Q: A leucine on a loop of the bacterial BlpT fusion protein sits among several side chains of a designed nanobody. What does the site around it want from a binder?

The target is: MTDTDPIKRAHTLITDLNKAYQACKQASADDVRFQEQLNSILGFLAKAETVDNRFLIELEKFYQISSLLMGLSALDPDAPTRAAWRAYDRFHFDQVKTKLILNENQRAN

The starting nanobody is: QLQLVESGGGLVQAGGSMRLSCAASRNIIDVVIGWHRQAPGKQRELVAKILNGLIYYADSVKGRFTISRDNTKNTVYLQMNSLKVEDTAVYYCAAHILGGFEDYWGQGTQVTVSS

Backbone model:
């Protein structure tokens, strides 16, 4: 499997994020919410077979909620977790957000 | 580059209300924008933040403060009700553009709540 497979790449990046997060995870309500997002998207990715609109929308939902939790440090994650989040963030922008923008433009036109 | 300008601070009596504004130099779609505050002798703390339609509040302000945005003015607002003396602080607007590396900070605006 190559890193050009978006499903596998997303699964790997979010798995790495989840592993890093376990070392700094606390018991706050925000930690529970973020862990629920990680569990939900990893469960979805384990079953995903195609890069279709459902795939893009589910990753975007995960990204929006997680970005709110991670951005401006509500969770205050450690450096390894921030690095793993940045790696996913770049993948998401390059492979998911751009495809959602293109699909929205085609639908609107 | 993202520039943030806070306004609306000042002096208010306890129990009163005040609205802060944060004007951004670009559209705020997919930008996490929020407010931190720092009281004398204390660490800066997150107050509230908004990303598109998603909102976060610190426990200490839930039910009293409301964050909102106006995309046509690229502005985020913090409505502060039922103000307490312990809300006295410098309030900073901050932002993080999704996909970027940096946080951006405003200059701060003083909020003073008198008894």
């Amino acid at each position: 499997m190559t890193d050009t497979d978006p499903i596998k790449r997303a699964h790997t990046l979010i798995t790495d994020l989840n592993k890093a997060y376990q070392a700094c995870k606390q018991a706050s309500a925000d930690d529970v919410r973020f862990q629920e997002q990680l569990n939900s998207i990893l469960g979805f990715l384990a079953k995903a077979e195609t890069v279709d609109n459902r795939f893009l929308i589910e990753l975007e939902k995960f990204y929006q909620i997680s970005s709110l939790l991670m951005g401006l440090s509500a969770l205050d994650p450690d450096a390894p977790t921030r690095a793993a989040w940045r790696a996913y963030d770049r993948f998401h922008f390059d492979q998911v957000k751009t495809k959602l923008i293109l699909n929205e433009n085609q639908r609107a036109n | 580059q993202l520039q943030l300008v806070e306004s609306g601070g000042g002096l208010v009596q306890a129990g009163g209300s005040m609205r802060l504004s944060c004007a951004a130099s670009r559209n705020i779609i997919d930008v996490v924008i929020g407010w931190h505050r720092q009281a004398p002798g204390k660490q800066r703390e997150l107050v509230a933040k908004i990303l598109n339609g998603l909102i976060y509040y610190a426990d200490s302000v839930k039910g009293r403060f409301t964050i909102s945005r106006d995309n046509t003015k690229n502005t985020v607002y913090l409505q502060m009700n039922s103000l307490k003396v312990e809300d006295t602080a410098v309030y900073y607007c901050a932002a993080h553009i999704l996909g970027g590396f940096e946080d951006y900070w405003g200059q701060g605006t003083q909020v003073t709540v008198s008894s």

A: Everything said here about structures and binding is computed, not measured. Numbering runs sequentially along each chain, without an antibody scheme. That leucine is the target's Leu72, and it meets two of the nanobody's binding loops, CDR1 and CDR3. CDR2 lies along the target helix bearing Gln64 and Leu68, while CDR3 also reaches the target's Tyr63, Arg86 and Asp89.

Q: Would Val32Ala, in the binder's CDR1, tighten or loosen the grip on the target?

A: Loosen it greatly, the predictions say. Val32 rests against the target's Leu72, which alanine hardly reaches, so the lost methyl groups probably leave a hydrophobic gap. The binder's Asp30 also loses its hydrogen bond to the target's Gln64. The starting design remains the running best.

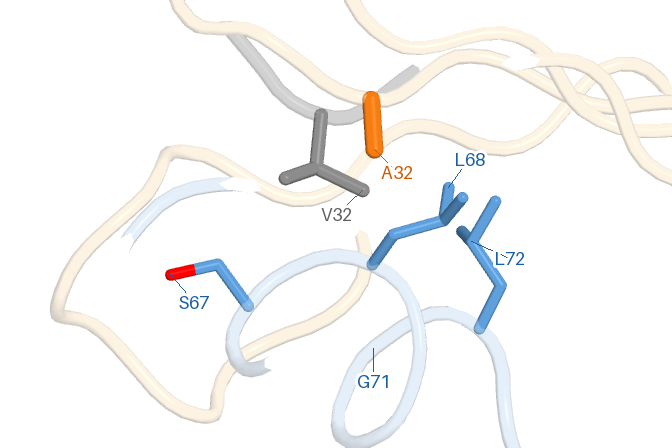
Val32Ala, with the old side chain gray, the new one orange, and target residues Ser67, Leu68, Gly71 and Leu72 blue. The close-ups each come from a single predicted structure, whose polar contacts are dashed; the description keeps to bonds found in a majority of the models.

Q: Is binding better after Ile33Trp, next door, or not?

A: Not better; it is predicted to be about unchanged. Either side chain only grazes the target's Leu72. Elsewhere the binder gains packing against the target's Gly71 and Arg82 but loses polar links to its Asp30, Gln64 and Lys97, which may cancel out. Isoleucine stays.

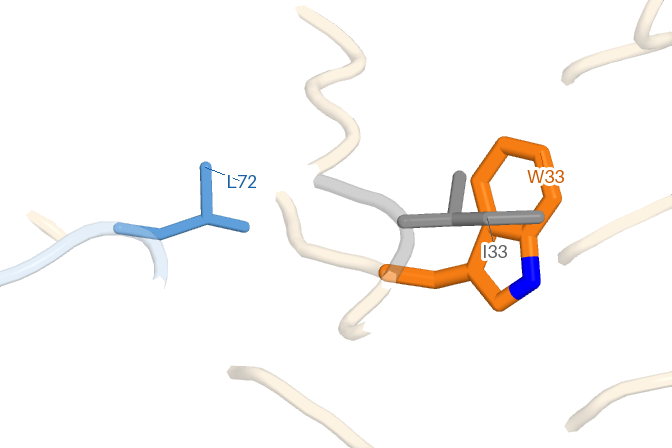
Ile33Trp beside the target's Leu72.

Q: Is binding to the target preserved in the Leu51Tyr variant?

A: No, predicted binding is reduced. Tyrosine at this CDR2 position meets the same target residues as leucine: Gln64, Ser67 and Leu68. However, the binder's Asp30 loses its hydrogen bond and salt bridge, and its Tyr56 loses a hydrogen bond. Accommodating the ring may shift the surrounding interface.

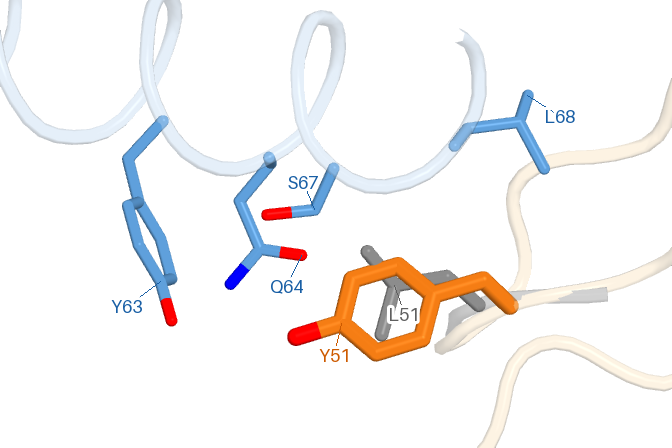
Leu51Tyr with the target's Tyr63, Gln64, Ser67 and Leu68.

Q: Would Leu98Phe, in CDR3, tighten or loosen the grip?

A: Loosen it, as modelled. Both residues lie against the target's Tyr63 and Ser67. Although some packing is gained elsewhere, hydrogen bonds disappear between binder Gly99 and target Asp89, and between binder Tyr56 and target Asp30. The bulkier side chain perhaps nudges those partners apart.

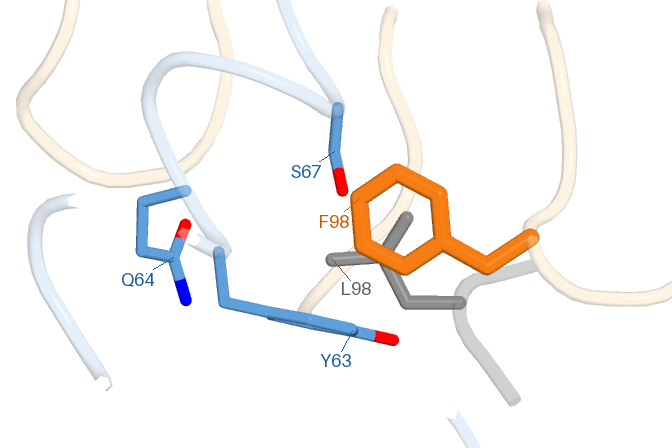
Leu98Phe with the target's Tyr63, Gln64 and Ser67.

Q: Is binding better after Lys49Asn, in CDR2?

A: No, it's predicted to be worse. Lysine lies along the target's Leu68 and hydrogen-bonds to the backbone of that residue and Gly71. Asparagine is polar too, but seems too short to make those bonds. The binder's Leu51 also loses contact with the target's Ser67 and Leu68.

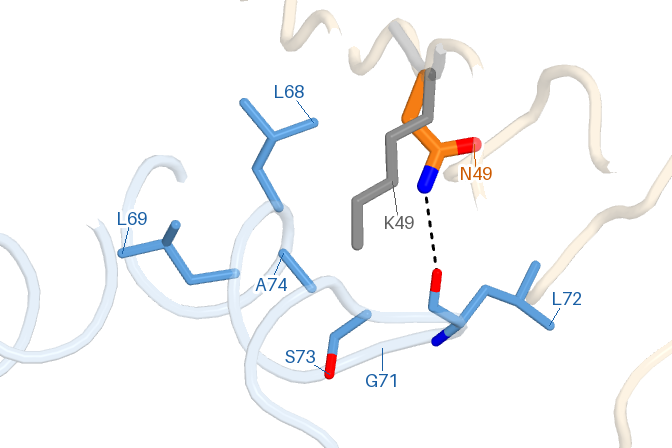
Lys49Asn with the target's Leu68, Leu69 and loop residues Gly71 to Ala74.

Q: Does the Ile55Pro variant preserve binding?

A: It preserves and improves it in the predictions, becoming the running best. The contacts don't explain why, since both residues merely brush the target's Leu68. Proline restricts the backbone and might steady CDR2, but that is conjecture.

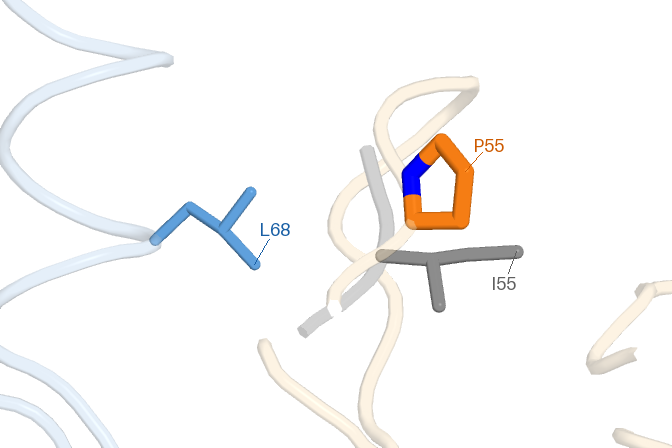
Ile55Pro near the target's Leu68.

Q: With Pro55 carried forward, would Leu98Pro tighten or loosen the grip?

A: Neither, likely: computed binding is about the same. Proline keeps the contact with the target's Ser67 and gives up Tyr63. Meanwhile binder His96 gains target Gly71, and binder Tyr56 loses target Ala74. It looks like an even exchange, and leucine stays.

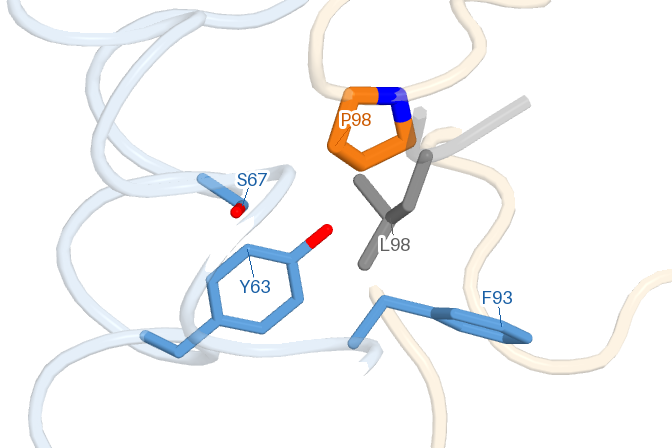
Leu98Pro with the target's Tyr63, Ser67 and Phe93.

Q: Is binding better after Asp30Asn in the binder's CDR1, or not?

A: Not. It's expected to be worse. The aspartate sits near a like charge, the target's Glu60, but forms a salt bridge with the target's Lys97. Neutral asparagine removes both interactions and hydrogen-bonds to the target's Gln64. The salt bridge apparently outweighs the repulsion.

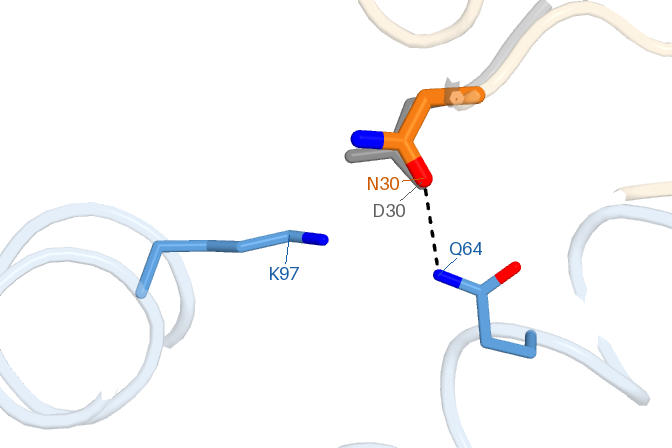
The binder's Asp30Asn with the target's Gln64 and Lys97.

Q: Is binding preserved with Tyr56Phe, in CDR2?

A: No, predicted binding falls sharply. Tyrosine hydrogen-bonds to the target's Asp30 and nestles against that residue, Leu68 and Ala74. Phenylalanine keeps Leu68 and meets the target's Arg33, but loses the rest. Only a hydroxyl separates these side chains, suggesting that its hydrogen bond anchors the ring.

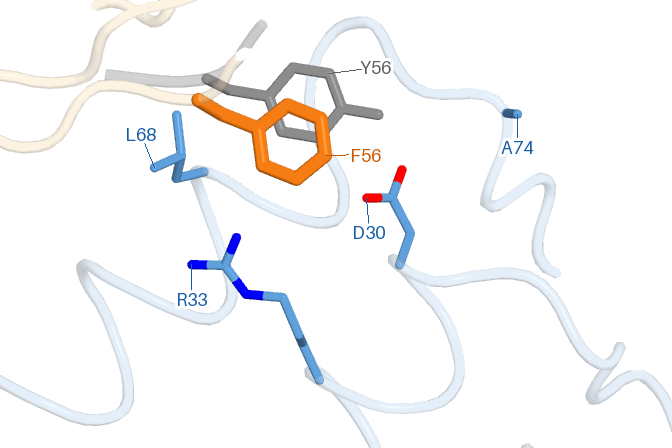
Tyr56Phe with the target's Asp30, Arg33, Leu68 and Ala74.

Q: Would Leu54Asn tighten or loosen the hold?

A: Loosen it, by prediction. This CDR2 leucine covers Gln64 and Ile65 on the target helix, whereas asparagine makes only glancing contact. The binder's Tyr56 also slips off the target's Ala74. A polar amide is probably a poor substitute for hydrocarbon beside an isoleucine.

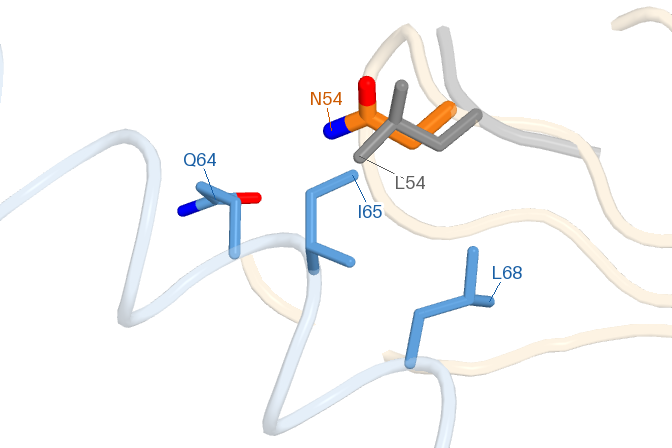
Leu54Asn with the target's Gln64, Ile65 and Leu68.

Q: Is binding better after Asn52His, in the same loop?

A: No, it's modelled as far worse. In the running best, Asn52 only skims the target's Gln64, and histidine does likewise. Binder Tyr56 loses target Ala74, but that hardly accounts for so large a drop, which the contacts leave unexplained.

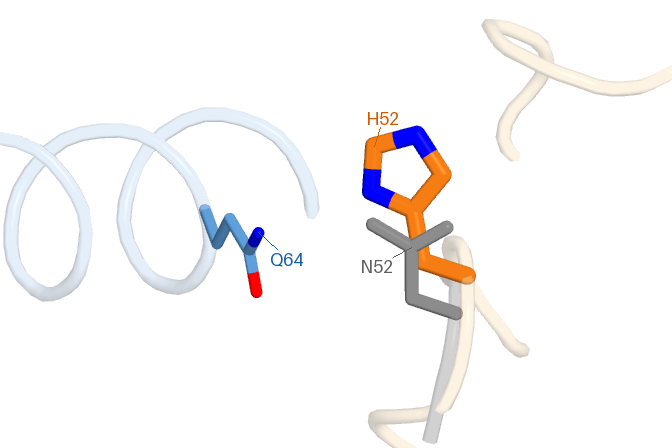
Asn52His beside the target's Gln64.

Q: Is binding preserved in the Gly99His variant, in CDR3?

A: Preserved and improved, according to the predictions. Glycine scarcely engages the target's Tyr63, Asp89 and Phe93. Histidine fits against all of them and hydrogen-bonds to Tyr63 and Asp89. A ring with polar nitrogens plausibly suits this partly aromatic, partly acidic patch. His99 joins Pro55 in the running best.

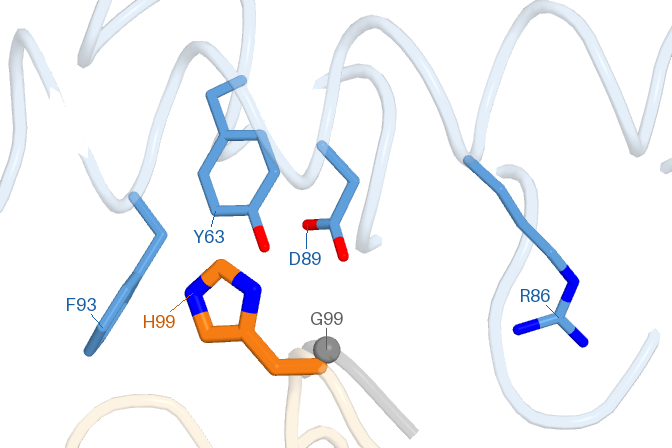
Gly99His with the target's Tyr63, Arg86, Asp89 and Phe93.

Q: Would Leu51Thr tighten or loosen that design's grip?

A: Loosen it badly, in the predictions. Leucine spans the target's Gln64, Ser67 and Leu68, but the threonine variant cannot be placed reliably, so its contacts are unknown. With tyrosine also faring worse, leucine's size and nonpolar character seem well matched here.

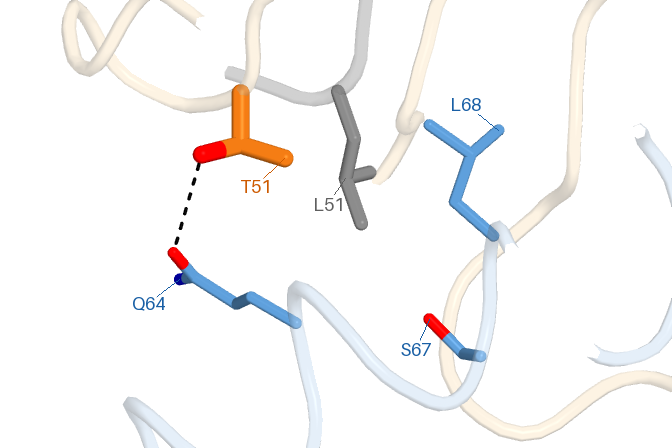
Leu51Thr with the target's Gln64, Ser67 and Leu68.

Q: Is binding better after Gly34Arg, in CDR1, or not?

A: Not. It's predicted to be far worse. Glycine sits just within reach of the target's Leu72, and with arginine no trustworthy arrangement of the complex emerges. A long, charged side chain might crowd the space that leucine occupies, though there are no reliable contacts to confirm it.

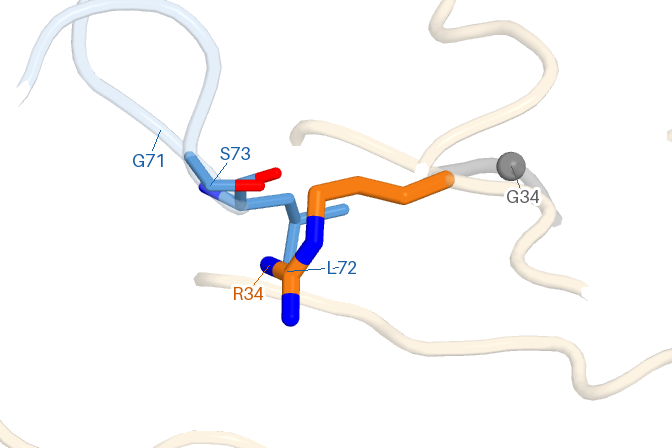
Gly34Arg, laid onto the earlier design's pose, with the target's Gly71, Leu72 and Ser73.

Q: Does Asp103Tyr, in CDR3, preserve binding?

A: No, computed binding is greatly reduced. Aspartate and tyrosine both lean against the target's Leu72, so the contacts offer no explanation.

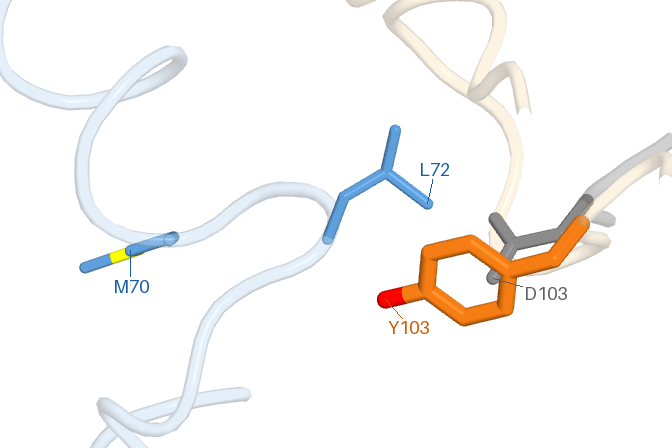
Asp103Tyr with the target's Met70 and Leu72.

Q: Would Asp103Phe tighten or loosen the grip?

A: Loosen it, again by a wide predicted margin. Phenylalanine also keeps the contact with the target's Leu72. Some packing appears elsewhere, while binder Tyr56 loses target Leu69. Since both rings fare badly, tyrosine's hydroxyl is unlikely to be the cause; aspartate's small size or charge may support the loop.

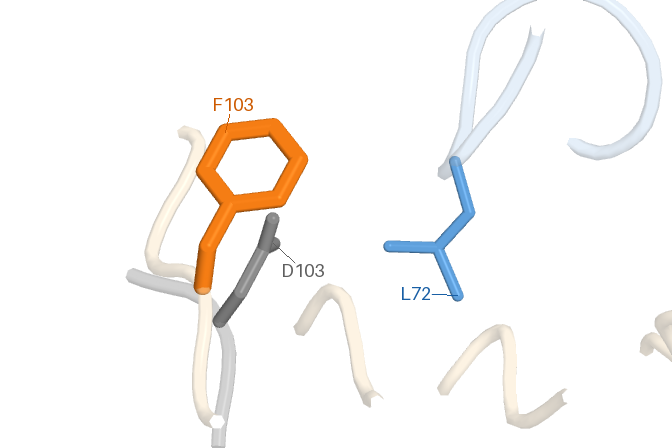
Asp103Phe beside the target's Leu72.

Q: Is binding better after Val32Leu, or not?

A: Better, yes, as modelled. In the running best, valine contacts the target's Gly71 and Leu72, and leucine extends to Leu68 as well. CDR3 adjusts too: His99 gains a backbone hydrogen bond to target Tyr63 and trades packing against Asp89 for His92, while binder Leu98 leaves target Ser67. The trend from alanine through valine to leucine suggests that filling this hydrophobic space helps. Leu32 is carried forward.

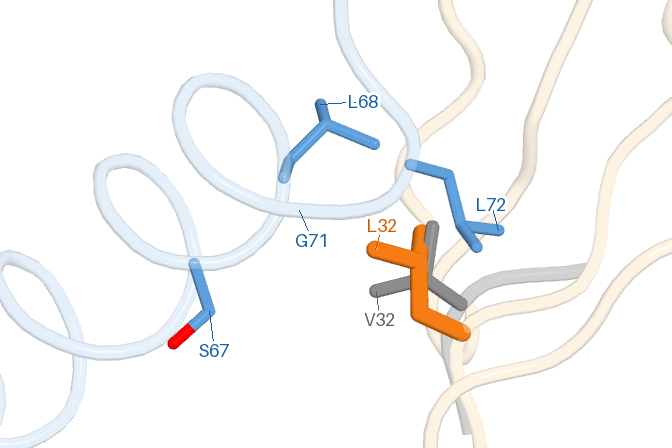
Val32Leu with the target's Ser67, Leu68, Gly71 and Leu72.

Q: Is binding preserved in the Phe101Leu variant?

A: Yes, it is predicted to be essentially preserved. Either CDR3 side chain rests against the target's Arg86, so nonpolar bulk seems sufficient without an aromatic ring. The running best keeps phenylalanine.

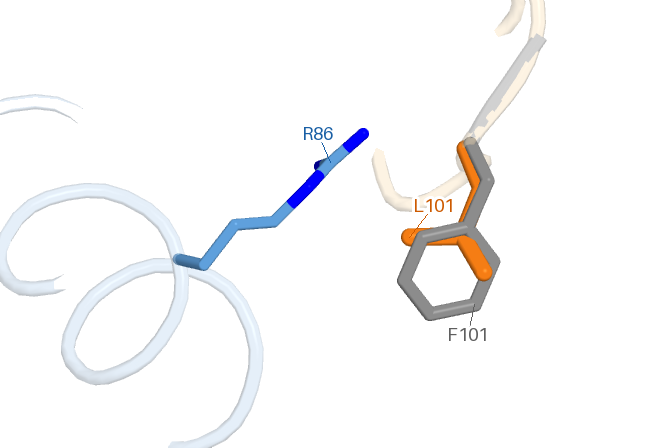
Phe101Leu beside the target's Arg86.

Q: Would restoring glycine with His99Gly tighten or loosen the grip?

A: Likely neither, the predictions say. Histidine's hydrogen bonds to the target's Tyr63 and Asp89 vanish, along with its close fit against Tyr63, His92 and Phe93, while binder Leu98 regains target Ser67. Histidine helped earlier, so perhaps it matters less once the binder has Leu32, though the contacts don't settle that. His99 stays.

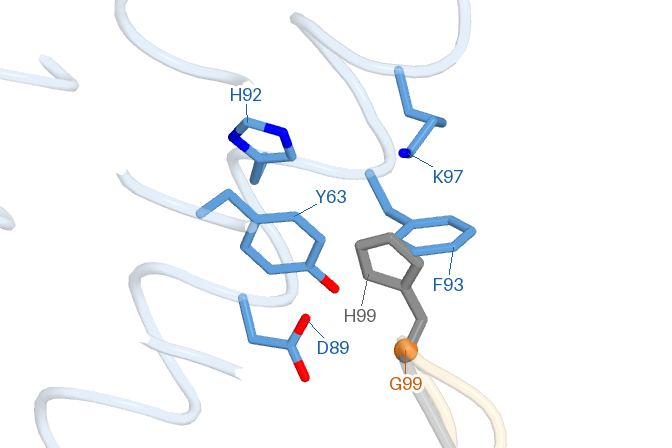
His99Gly with the target's Tyr63, Asp89, His92, Phe93 and Lys97.

Q: Which design is best overall?

A: The one combining Val32Leu, Ile55Pro and Gly99His. It is predicted to bind far better than the start, and its interface is modelled with confidence.

Its sequence is: QLQLVESGGGLVQAGGSMRLSCAASRNIIDVLIGWHRQAPGKQRELVAKILNGLPYYADSVKGRFTISRDNTKNTVYLQMNSLKVEDTAVYYCAAHILHGFEDYWGQGTQVTVSS

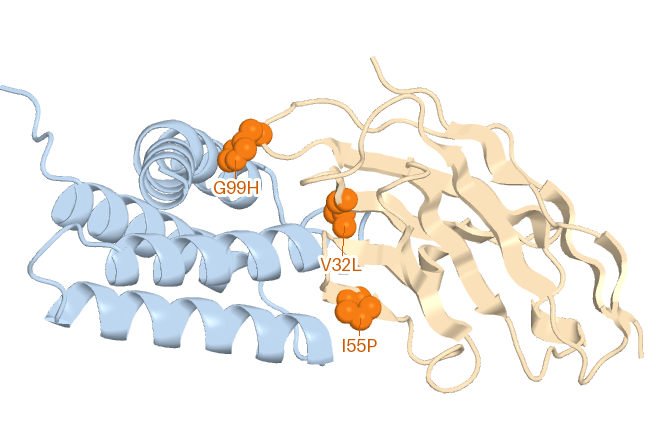
The whole final complex, with the target pale blue, the binder pale orange and the side chains that differ from the start as orange spheres.

Q: So what does this target want from a binder?

A: The predictions favor a close hydrophobic fit around the target's Leu68 and Leu72, with leucine the best residue tried at binder position 32, and leucines at 51 and 54 along the target helix. They also favor specific polar anchors: the binder's Lys49 reaching the target backbone, its Tyr56 hydroxyl meeting target Asp30, and its own Asp30 pairing with target Lys97.

Elsewhere on the binder, proline is favored at 55 despite little contact, and histidine suits 99, though glycine does about as well in the final setting. Position 101 accepts phenylalanine or leucine, 98 leucine or proline, and 33 isoleucine or tryptophan.

The predictions argue against shrinking binder position 32, removing the polar anchors, or placing threonine at 51 or asparagine at 54. They also disfavor arginine at 34, histidine at 52, and the aromatic rings tried at 51, 98 and 103. Extra bulk seems most useful where it reaches new target surface while leaving the anchors in place.